Fitting a helical minibinder to an RpiR family regulator

How does a binder grip a surface made largely of small, nonpolar side chains and edged with charges of both signs? That is the problem posed by this site on an RpiR family transcriptional regulator from Actinomycetota. An alanine-rich helix offers little to hold, while the neighbouring strand and loops present polar groups that need either water or a suitable partner.

The target sequence is: MTTTAPSPTPAALTPDHASPAGPDVDGLRLDERVAARYADLPPQERRGADVLLEHFGDLATYSAAELAALAGVSKATMSRLFRSLGFDDFTQVREHLRRLRGHGLPVTLAAAPDLDAHADADGVAVRAAVAALAVHLDAVADLLAHAPRVVVVGLRNSYPVALHLRQQLMQVRPHVTLLPQPGQSWSEDVVDLSPQDAVVLVAFRRRPPGVRALAERLRAAGTPVVLLADPTARALAAHATWWVECPVQARGAFDSYAAASSVVAALADAVLARRGRTGEQRVTAIDSAYRTLGEVEAR

The starting binder, 81 residues with two helices, is: DDDDDDDDDDDEERLLETFEFVMRQIPRIPDEVERQVERAVAQGKSDEEIAKIVKRGRKAIEALIEYFLLAYEAFLRRRRR

The two are predicted to dock like this:
């Protein structure tokens, strides 16, 4: 309950609308003003306020009469509401909204993305994921560097992360397989895995049922499983040797895999370090093959 | 609309997800720092190198806390919709 006592000092200077409910309201966004005054609004003005919040993202596209009709209140009620919120009229509300958009401030209800907030959220998630990786990094990198075979698995939204990890690991060690592959059965690639092999299961939400079935089989076979997955994977993690938690929540409507991409790069670096001279020789040999086979620009 | 209502009902789950993540990771950081410091001492690393290990651990905890606080801010913002 964020009720603010709306008892402005009566204006002794100019018309009444020049002294609304104090300086705090004048500095607030429209939605914050509604929250501050809601409990003190008459019922019909509350209906108007609800409509303002519902249509906040495109409010400038409406007339005051249209908003009144949507709220089921009179035009006079909407005018009183605007004044109760510290505006002279709907024109001033539109100007307020244009200033918010012009300054890049987020419009929470239907706004275009705030790119600075998006980038900041991804940056923080990357640092958090790297912190979580550090706890497991030595053990996971040792496994991935020395296992005779490494299988990397990813479905749906996890496939691009799994693909990138396989590409990075293949630079520094041989025998890295990506699943699924077109035209191939998972069973044929996993049936011969042993406790000396390794699987990286990339399993971000939402996970197909086959992912759990694979994890259960690998646990029963004693094959080490590195689970790279978001924090909702707790039940699946019970079947894994290590759970490398990687957040995917982003500021916007969709999950972000920026943190996952950074974790992939950090894992590959750690594996290369553990492969030592052999890994460095492999990187050099692959680079030479790229040039010889014309896969990269000549320089 | 039902999809939108489901998203709103998920706000608390999203915050809990982040809280559980952070709470699982933070207690592990001091133990890992201690292990890394013990290895560094055994290897004859300099005081400066050991200080970097401790500093990385502190920054890791700070990053985890910052991630929770950002998630909490996003939670409050979504609850106002």
């Amino acid at each position: 309950m964020t009720t603010t006592a709306p008892s402005p000092t009566p204006a002794a200077l100019t018309p009444d609308h020049a002294s609304p409910a104090g300086p705090d309201v004048d500095g607030l966004r429209l939605d914050e003003r509604v929250a501050a005054r809601y409990a003190d609004l008459p019922p019909q003005e509350r209906r108007g306020a609800d409509v303002l919040l519902e249509h906040f993202g495109d409010l400038a596209t409406y007339s005051a009469a249209e908003l009144a009709a949507l709220a089921g209140v009179s035009k006079a009620t909407m005018s009183r509401l605007f004044r109760s919120l510290g505006f002279d009229d709907f024109t001033q509300v539109r100007e307020h909204l244009r200033r918010l958009r012009g300054h890049g401030l987020p419009v929470t209800l239907a706004a275009a993305p705030d790119l600075d907030a998006h980038a900041d959220a991804d940056g923080v998630a990357v640092r958090a994921a790297v912190a979580a990786l550090a706890v497991h990094l030595d053990a996971v990198a040792d496994l991935l560097a020395h296992a005779p075979r490494v299988v990397v698995v990813g479905l749906r939204n996890s496939y691009p992360v799994a693909l990138h990890l396989r590409q990075q690991l293949m630079q520094v060690r041989p025998h890295v397989t990506l699943l699924p592959q077109p035209g191939q059965s998972w069973s044929e690639d996993v049936v011969d895995l042993s406790p000396q092999d390794a699987v990286v299961l990339v399993a971000f939400r939402r996970r197909p049922p086959g992912v759990r079935a694979l994890a259960e089989r690998l646990r029963a076979a004693g094959t080490p499983v590195v689970l790279l997955a978001d924090p909702t994977a707790r039940a699946l993690a019970a079947h894994a040797t290590w759970w490398v938690e990687c957040p995917v929540q982003a500021r916007g409507a969709f999950d972000s895999y920026a943190a996952a991409s950074s974790v992939v790069a950090a894992l590959a670096d750690a594996v290369l370090a553990r492969r030592g001279r052999t890994g460095e020789q492999r990187v050099t040999a692959i680079d030479s093959a790229y040039r010889t086979l014309g896969e990269v620009e000549a320089r | 609309d039902d999809d939108d209502d489901d998203d709103d009902d998920d706000d608390e789950e999203r915050l809990l997800e982040t809280f559980e993540f952070v709470m699982r990771q933070i207690p592990r950081i001091p133990d890992e720092v201690e292990r890394q410091v013990e290895r560094a001492v055994a290897q004859g690393k300099s005081d400066e190198e050991i200080a970097k290990i401790v500093k990385r651990g502190r920054k890791a905890i700070e990053a985890l806390i910052e991630y929770f606080l950002l998630a909490y801010e996003a939670f409050l913002r979504r609850r106002r919709r």

All structures and binding outcomes here come from computation, with nothing measured. Each design is made from the best one so far, the incumbent, and compared with it. Edits always refer to the binder.

Design 1 makes A63F in the second helix, where alanine rests against target R127. Is it predicted to bind worse than the starting incumbent?

Result: Yes, worse, and the edit is dropped. No reliable bound arrangement emerges, so one can only infer that a phenyl ring is too bulky for this close approach.

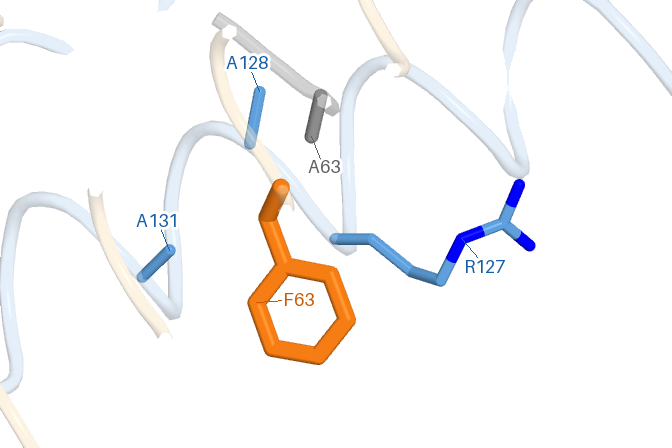
A63F near target R127, A128 and A131, with the old side chain gray, the new one orange and target residues blue. Each close-up shows one of several predicted models, with close polar atoms joined by dashes; the text follows the consensus of the predictions, so the two can differ.

Design 2 makes R14K/E17R/Q25R/A63R. Binder R14 touches target Q249, E17 forms a salt bridge with target R205, Q25 hydrogen bonds to target E245, and A63 meets target R127. Is predicted binding weaker or stronger?

Result: Weaker, so the incumbent stays. The new contacts are uncertain. Placing arginines beside target R205 and R127 could cause repulsion, though no single edit can be blamed.

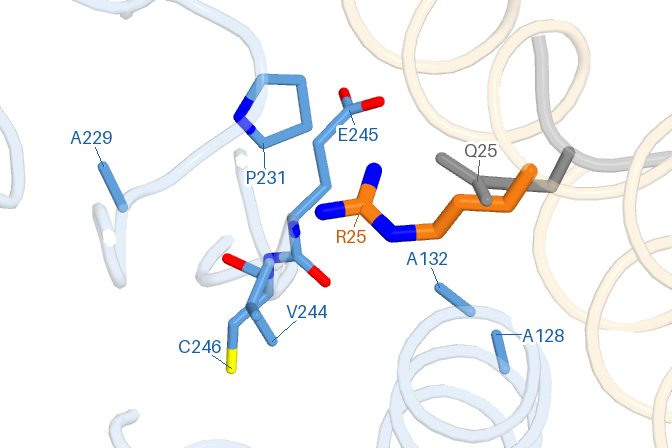
Q25R laid onto the earlier pose, near target A132, P231 and E245.

Design 3 makes E32Q/A63G. Binder E32, in the first helix, lies near the like charge of target D138, and A63 touches target R127. Does the pair favour or disfavour modelled binding?

Result: It disfavours modelled binding and is discarded, with no dependable structure to inspect. Glycine removes a packing methyl group and tends to loosen helices, which may outweigh any relief of repulsion.

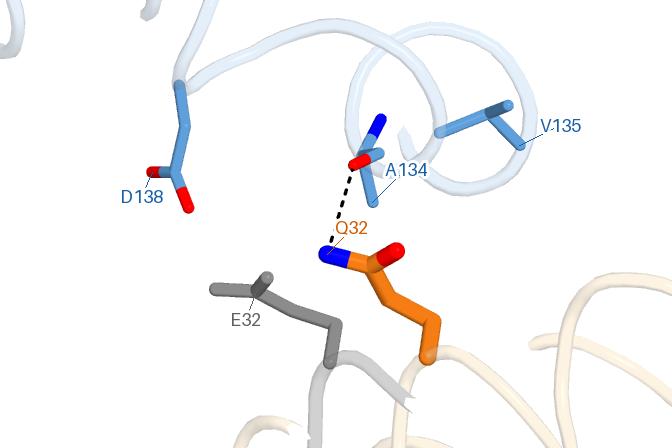
E32Q beside target A134, V135 and D138.

Design 4 makes R24N/R39Y/Y67I. Binder R24 and R39 form salt bridges with target E245 and D138 respectively, while Y67 covers target V124, A125, A128 and P247. Is it expected to bind worse than the incumbent?

Result: Yes, and it is set aside. The binder cannot be placed with confidence. Losing the charge pairs, the broad aromatic surface, or both could account for this.

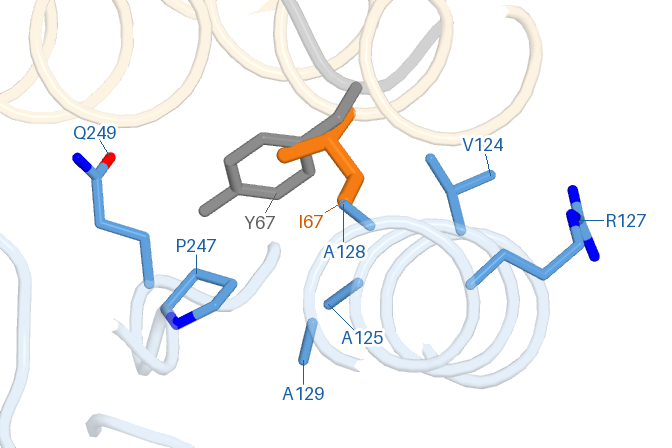
Y67I laid onto the earlier pose, near target V124, A125, A128 and P247.

Design 5 makes A60V/L64I in the second helix. Both old residues touch target A131, and L64 also reaches target A128. Weaker or stronger in the prediction?

Result: Weaker, and neither edit is kept. No trustworthy complex is obtained. Valine and isoleucine branch next to the backbone, which may fit poorly where helices lie so close.

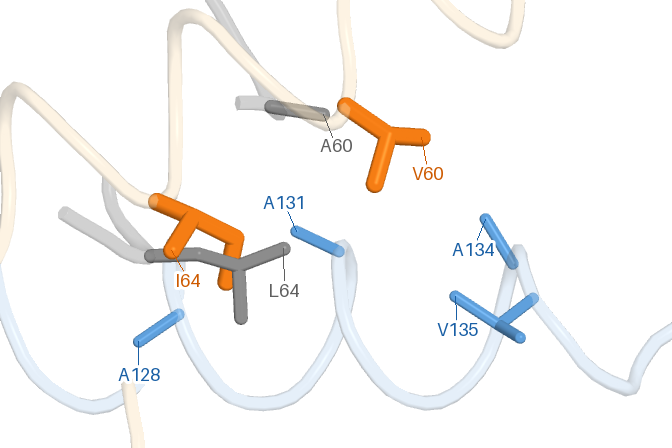
A60V/L64I facing target A128, A131, A134 and V135.

Design 6 makes Q25E/R39E/A63R. Binder Q25 hydrogen bonds to target E245, R39 pairs with target D138, and A63 contacts target R127. Do these edits help or hinder predicted binding?

Result: They hinder it, and the incumbent stands. The bound geometry is unresolved, but each edit would put a charge beside a like one, making their combined repulsion a plausible cause.

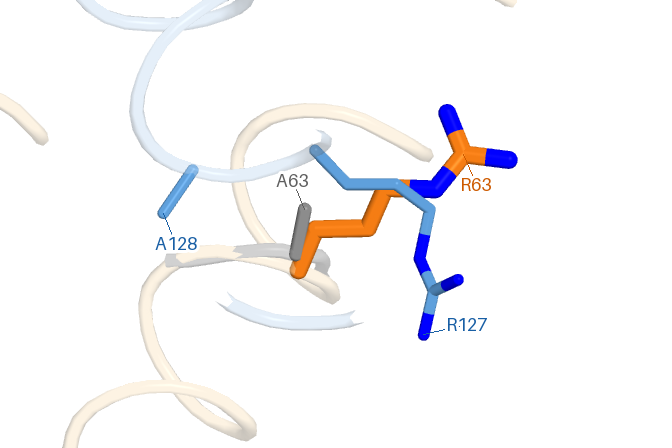
A63R laid onto the earlier pose, beside target R127 and A128.

Design 7 makes L70Y in the second helix, where leucine lies against target A121 and V124. Is it a worse binder than the incumbent in the prediction?

Result: No, it is predicted to bind better and becomes the incumbent. The binder shifts, and Y70 keeps those contacts while hydrogen bonding to the backbone of target A117. Tyrosine probably suits this spot because its ring covers small side chains while its hydroxyl reaches the accessible backbone.

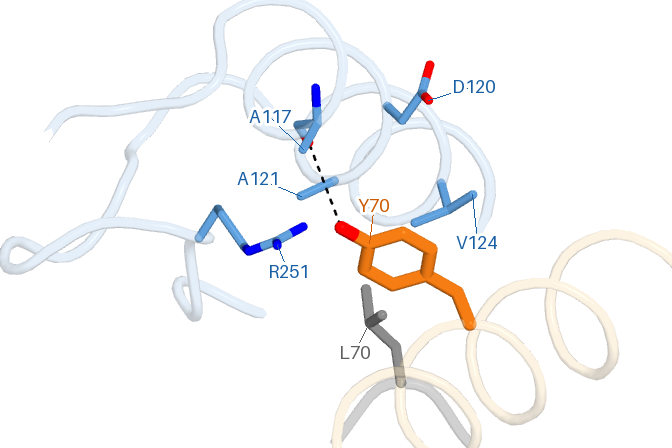
L70Y among target A117, D120, A121 and V124.

Design 8 makes F21I/L64I/Y67V. Binder F21, in the first helix, nestles among target A128, A132, P231, E245 and P247. Binder L64 touches target A128 and A131, and Y67 spans target V124, A125, A128 and P247. Is computed binding weaker or stronger?

Result: Weaker, so the edits are dropped. The binder sits differently: I21 loses target A128 and A132, I64 keeps only target A131, and V67 meets target R127 and A128. These branched replacements seem unable to fill the same space.

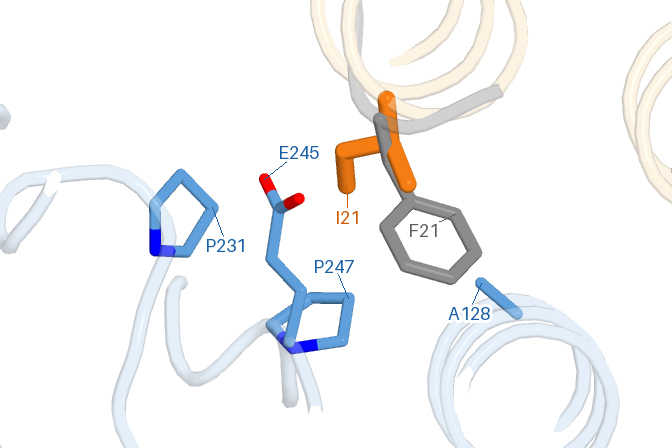
F21I near target A128, P231, E245 and P247, with the old binder laid onto the new pose.

Design 9 makes A63V/R81Q. Binder A63 touches target R127, while the terminal R81 has no lasting contact. Does the pair favour or disfavour predicted binding?

Result: It favours predicted binding, and both edits carry forward. Binder V63 still meets target R127, and Q81 stays free. As the binder shifts, L64 loses target A131 and E66 loses target V124. Valine may add modest packing without phenylalanine's bulk, but the contacts do not clearly explain the gain or assign it to either edit.

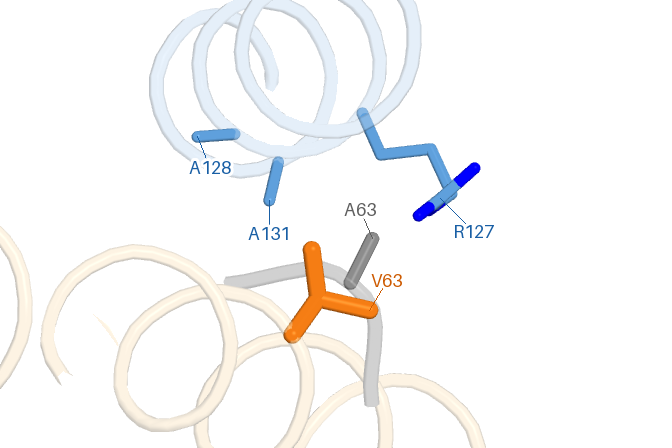
A63V beside target R127, A128 and A131.

Design 10 makes E17Y in the first helix. The glutamate pairs with target R205, hydrogen bonds to target Q249 and touches target P231 and T232, close to the acidic target D230. Is the design expected to bind worse than the incumbent?

Result: Yes, and it is discarded. Binder Y17 lies against target R205, P231, T232, P247 and Q249 and hydrogen bonds to the backbone of target V248 and Q249. A shift also pairs binder E66 with target R127. These gains apparently fail to repay the lost salt bridge.

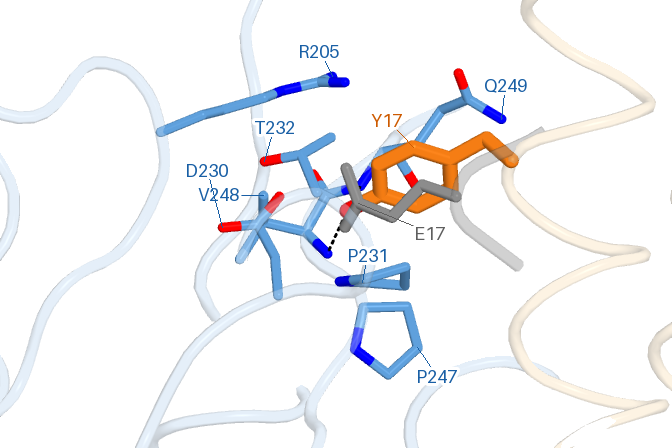
E17Y among target R205, P231, V248 and Q249.

Design 11 makes R24N/Y70V/Q81N. Binder R24 pairs with target E245, leans on target W243 and hydrogen bonds to the backbone of target P231. Binder Y70 covers target D120, A121 and V124, now bonding to the backbone of A121, while binder Q81 has no steady partner. Weaker or stronger, as modelled?

Result: Far weaker, with no reliable complex, and the incumbent stays. The shorter side chains at 24 and 70 probably cannot reach the old partners, though their effects are not separated.

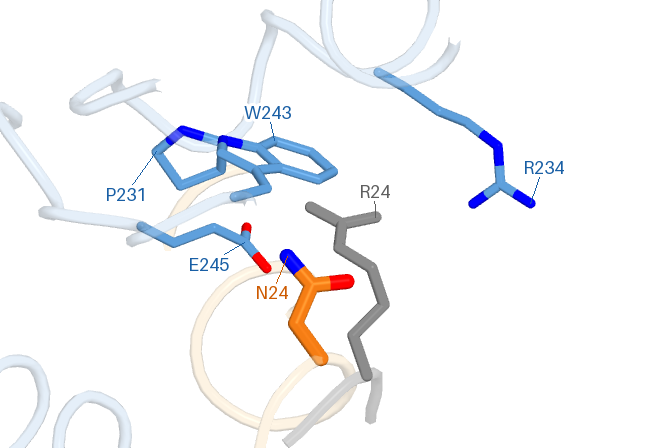
R24N laid onto the earlier pose, near target P231, R234, W243 and E245.

Design 12 makes A74V, at a second-helix position with no persistent target contact. Does it help or hinder predicted binding?

Result: It does neither appreciably, and alanine is retained. The binder shifts, but V74 also finds no steady partner, which likely explains the indifference.

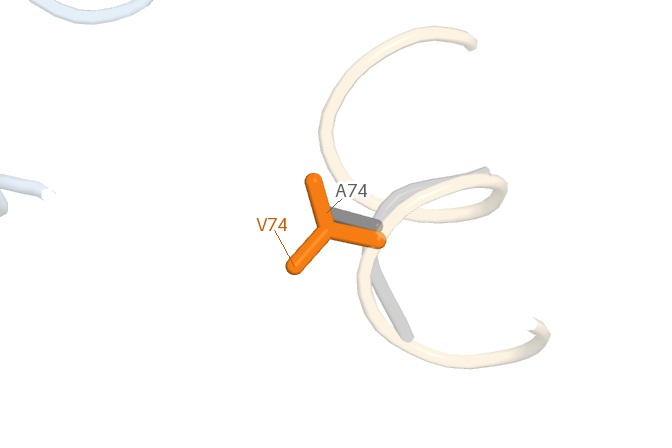
A74V with the old binder laid onto the new pose and no target residue close enough to draw.

Design 13 makes E17Q/I29L/E32M/Y67R. Binder E17 pairs with target R205, I29 grazes target A131 and V135, E32 touches target V135, and Y67 covers the patch around target A128. Is it predicted to bind worse than the incumbent?

Result: Yes, far worse, and it is dropped. Its placement is uncertain. Neutralising a salt bridge partner and putting a charge on a nonpolar patch are both plausible costs.

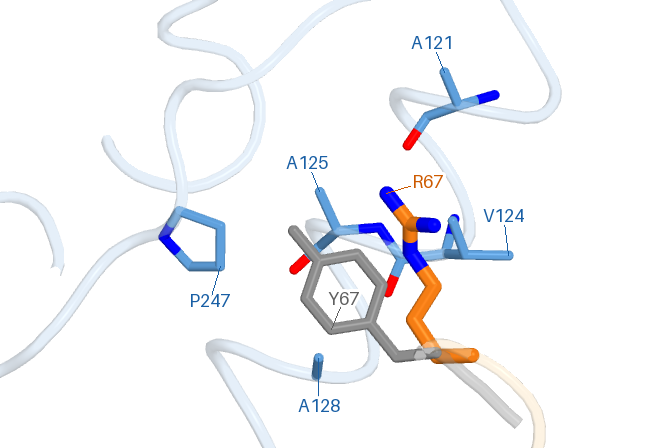
Y67R laid onto the earlier pose, near target V124, A125, A128 and P247.

Design 14 makes D6N/F21M/R24K/E32D. Binder D6 has no steady partner, F21 sits between the target's helix and its P231 and P247, R24 engages target P231, W243 and E245, and E32 touches target V135. Is predicted binding weaker or stronger?

Result: Far weaker, so the incumbent remains, and no new contacts can be trusted. The edits look conservative, but methionine lacks a rigid ring and lysine lacks arginine's flat hydrogen bonding group. Either loss may matter.

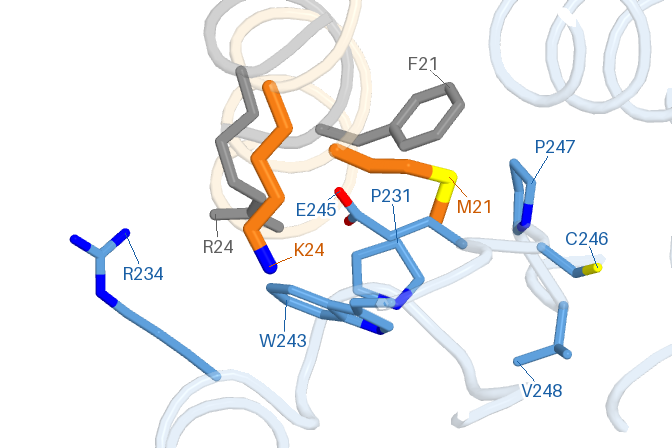
F21M/R24K laid onto the earlier pose, near target P231, W243, E245 and P247.

Design 15 makes D6E/D7I/T18A/A71M. In the binder's opening loop, D6 is unengaged and D7 brushes target H103. On its helices, T18 hydrogen bonds to target Q249 and A71 has no lasting contact. Does the set favour or disfavour computed binding?

Result: It favours computed binding and gives a new incumbent. In a shifted pose, E6 forms a salt bridge with target R94 and I7 has no steady partner. Binder M71 settles against target Q249, which A18 only grazes and E17 no longer hydrogen bonds to. The longer reach at 6 and 71 may outweigh the lost bonds, but no edit is tested alone.

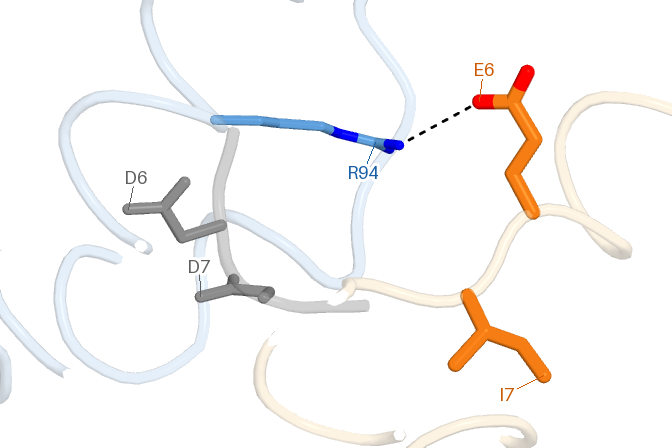
D6E/D7I near target R94, with the old binder laid onto the new pose.

Design 16 makes R28L/R39E/V63A. Binder R28 rests on target V135, R39 pairs with target D138, and V63 touches target R127 and A131. Is it expected to bind worse than the incumbent?

Result: No, it is predicted to bind better, and the edits are kept. Binder L28 meets target V135, A63 touches target R127, and E39 lies near the like charge of target D138. With a shift, binder R35 takes over that salt bridge and L64 regains target A131, while Y70 loses its bond to target A121. Leucine's nonpolar match to valine and the replacement charge pair may offset the repulsion, though individual contributions are unknown.

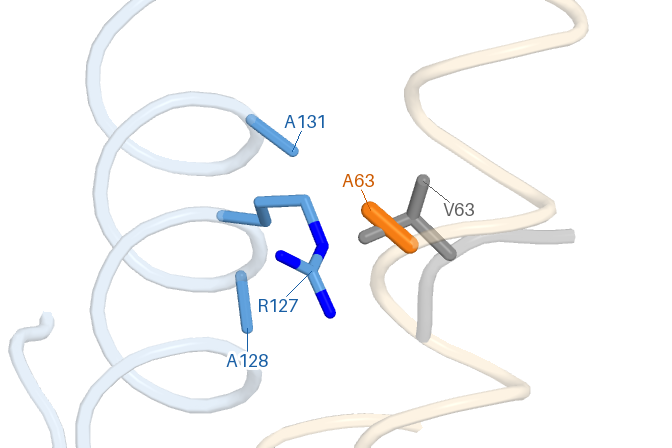
V63A beside target R127, A128 and A131.

The best design overall is design 16, predicted to bind far better than the start, with a confidently modelled interface. It carries D6E/D7I/T18A/R28L/R39E/L70Y/A71M/R81Q.

Its sequence is: DDDDDEIDDDDEERLLEAFEFVMRQIPLIPDEVERQVEEAVAQGKSDEEIAKIVKRGRKAIEALIEYFLYMYEAFLRRRRQ

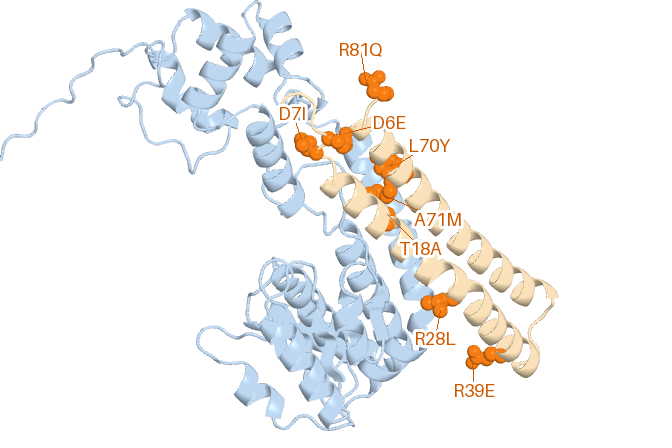
The whole final complex, with the target pale blue, the binder pale orange and side chains that differ from the start as orange spheres.

The predictions favour a binder that spreads broad side chains over the target's small ones. Aromatic F21 and Y67, with L64, cover the region around target A128. Tyrosine at binder 70, the only gain traced to a single edit, adds a hydrogen bond to the backbone of target A117. Binder 60 remains alanine, and 63 accommodates alanine or valine.

Around this core, the predictions favour binder E17 against target R205, R24 against target W243 and E245, and Q25 against target E245. The best design also sets L28 on target V135, M71 on target Q249 and R35 opposite target D138. Near its N terminus, I7 now touches target R94 in place of the E6 salt bridge, and D9 pairs with target R98.

They argue against phenylalanine at binder 63 and against trading the charge at 17 for a ring. On the less direct evidence of combined edits, they also discourage glycine or arginine at 63, isoleucine at 64, replacing R24, giving up the rings at 21, 67 and 70, and introducing several like-charge pairings at once.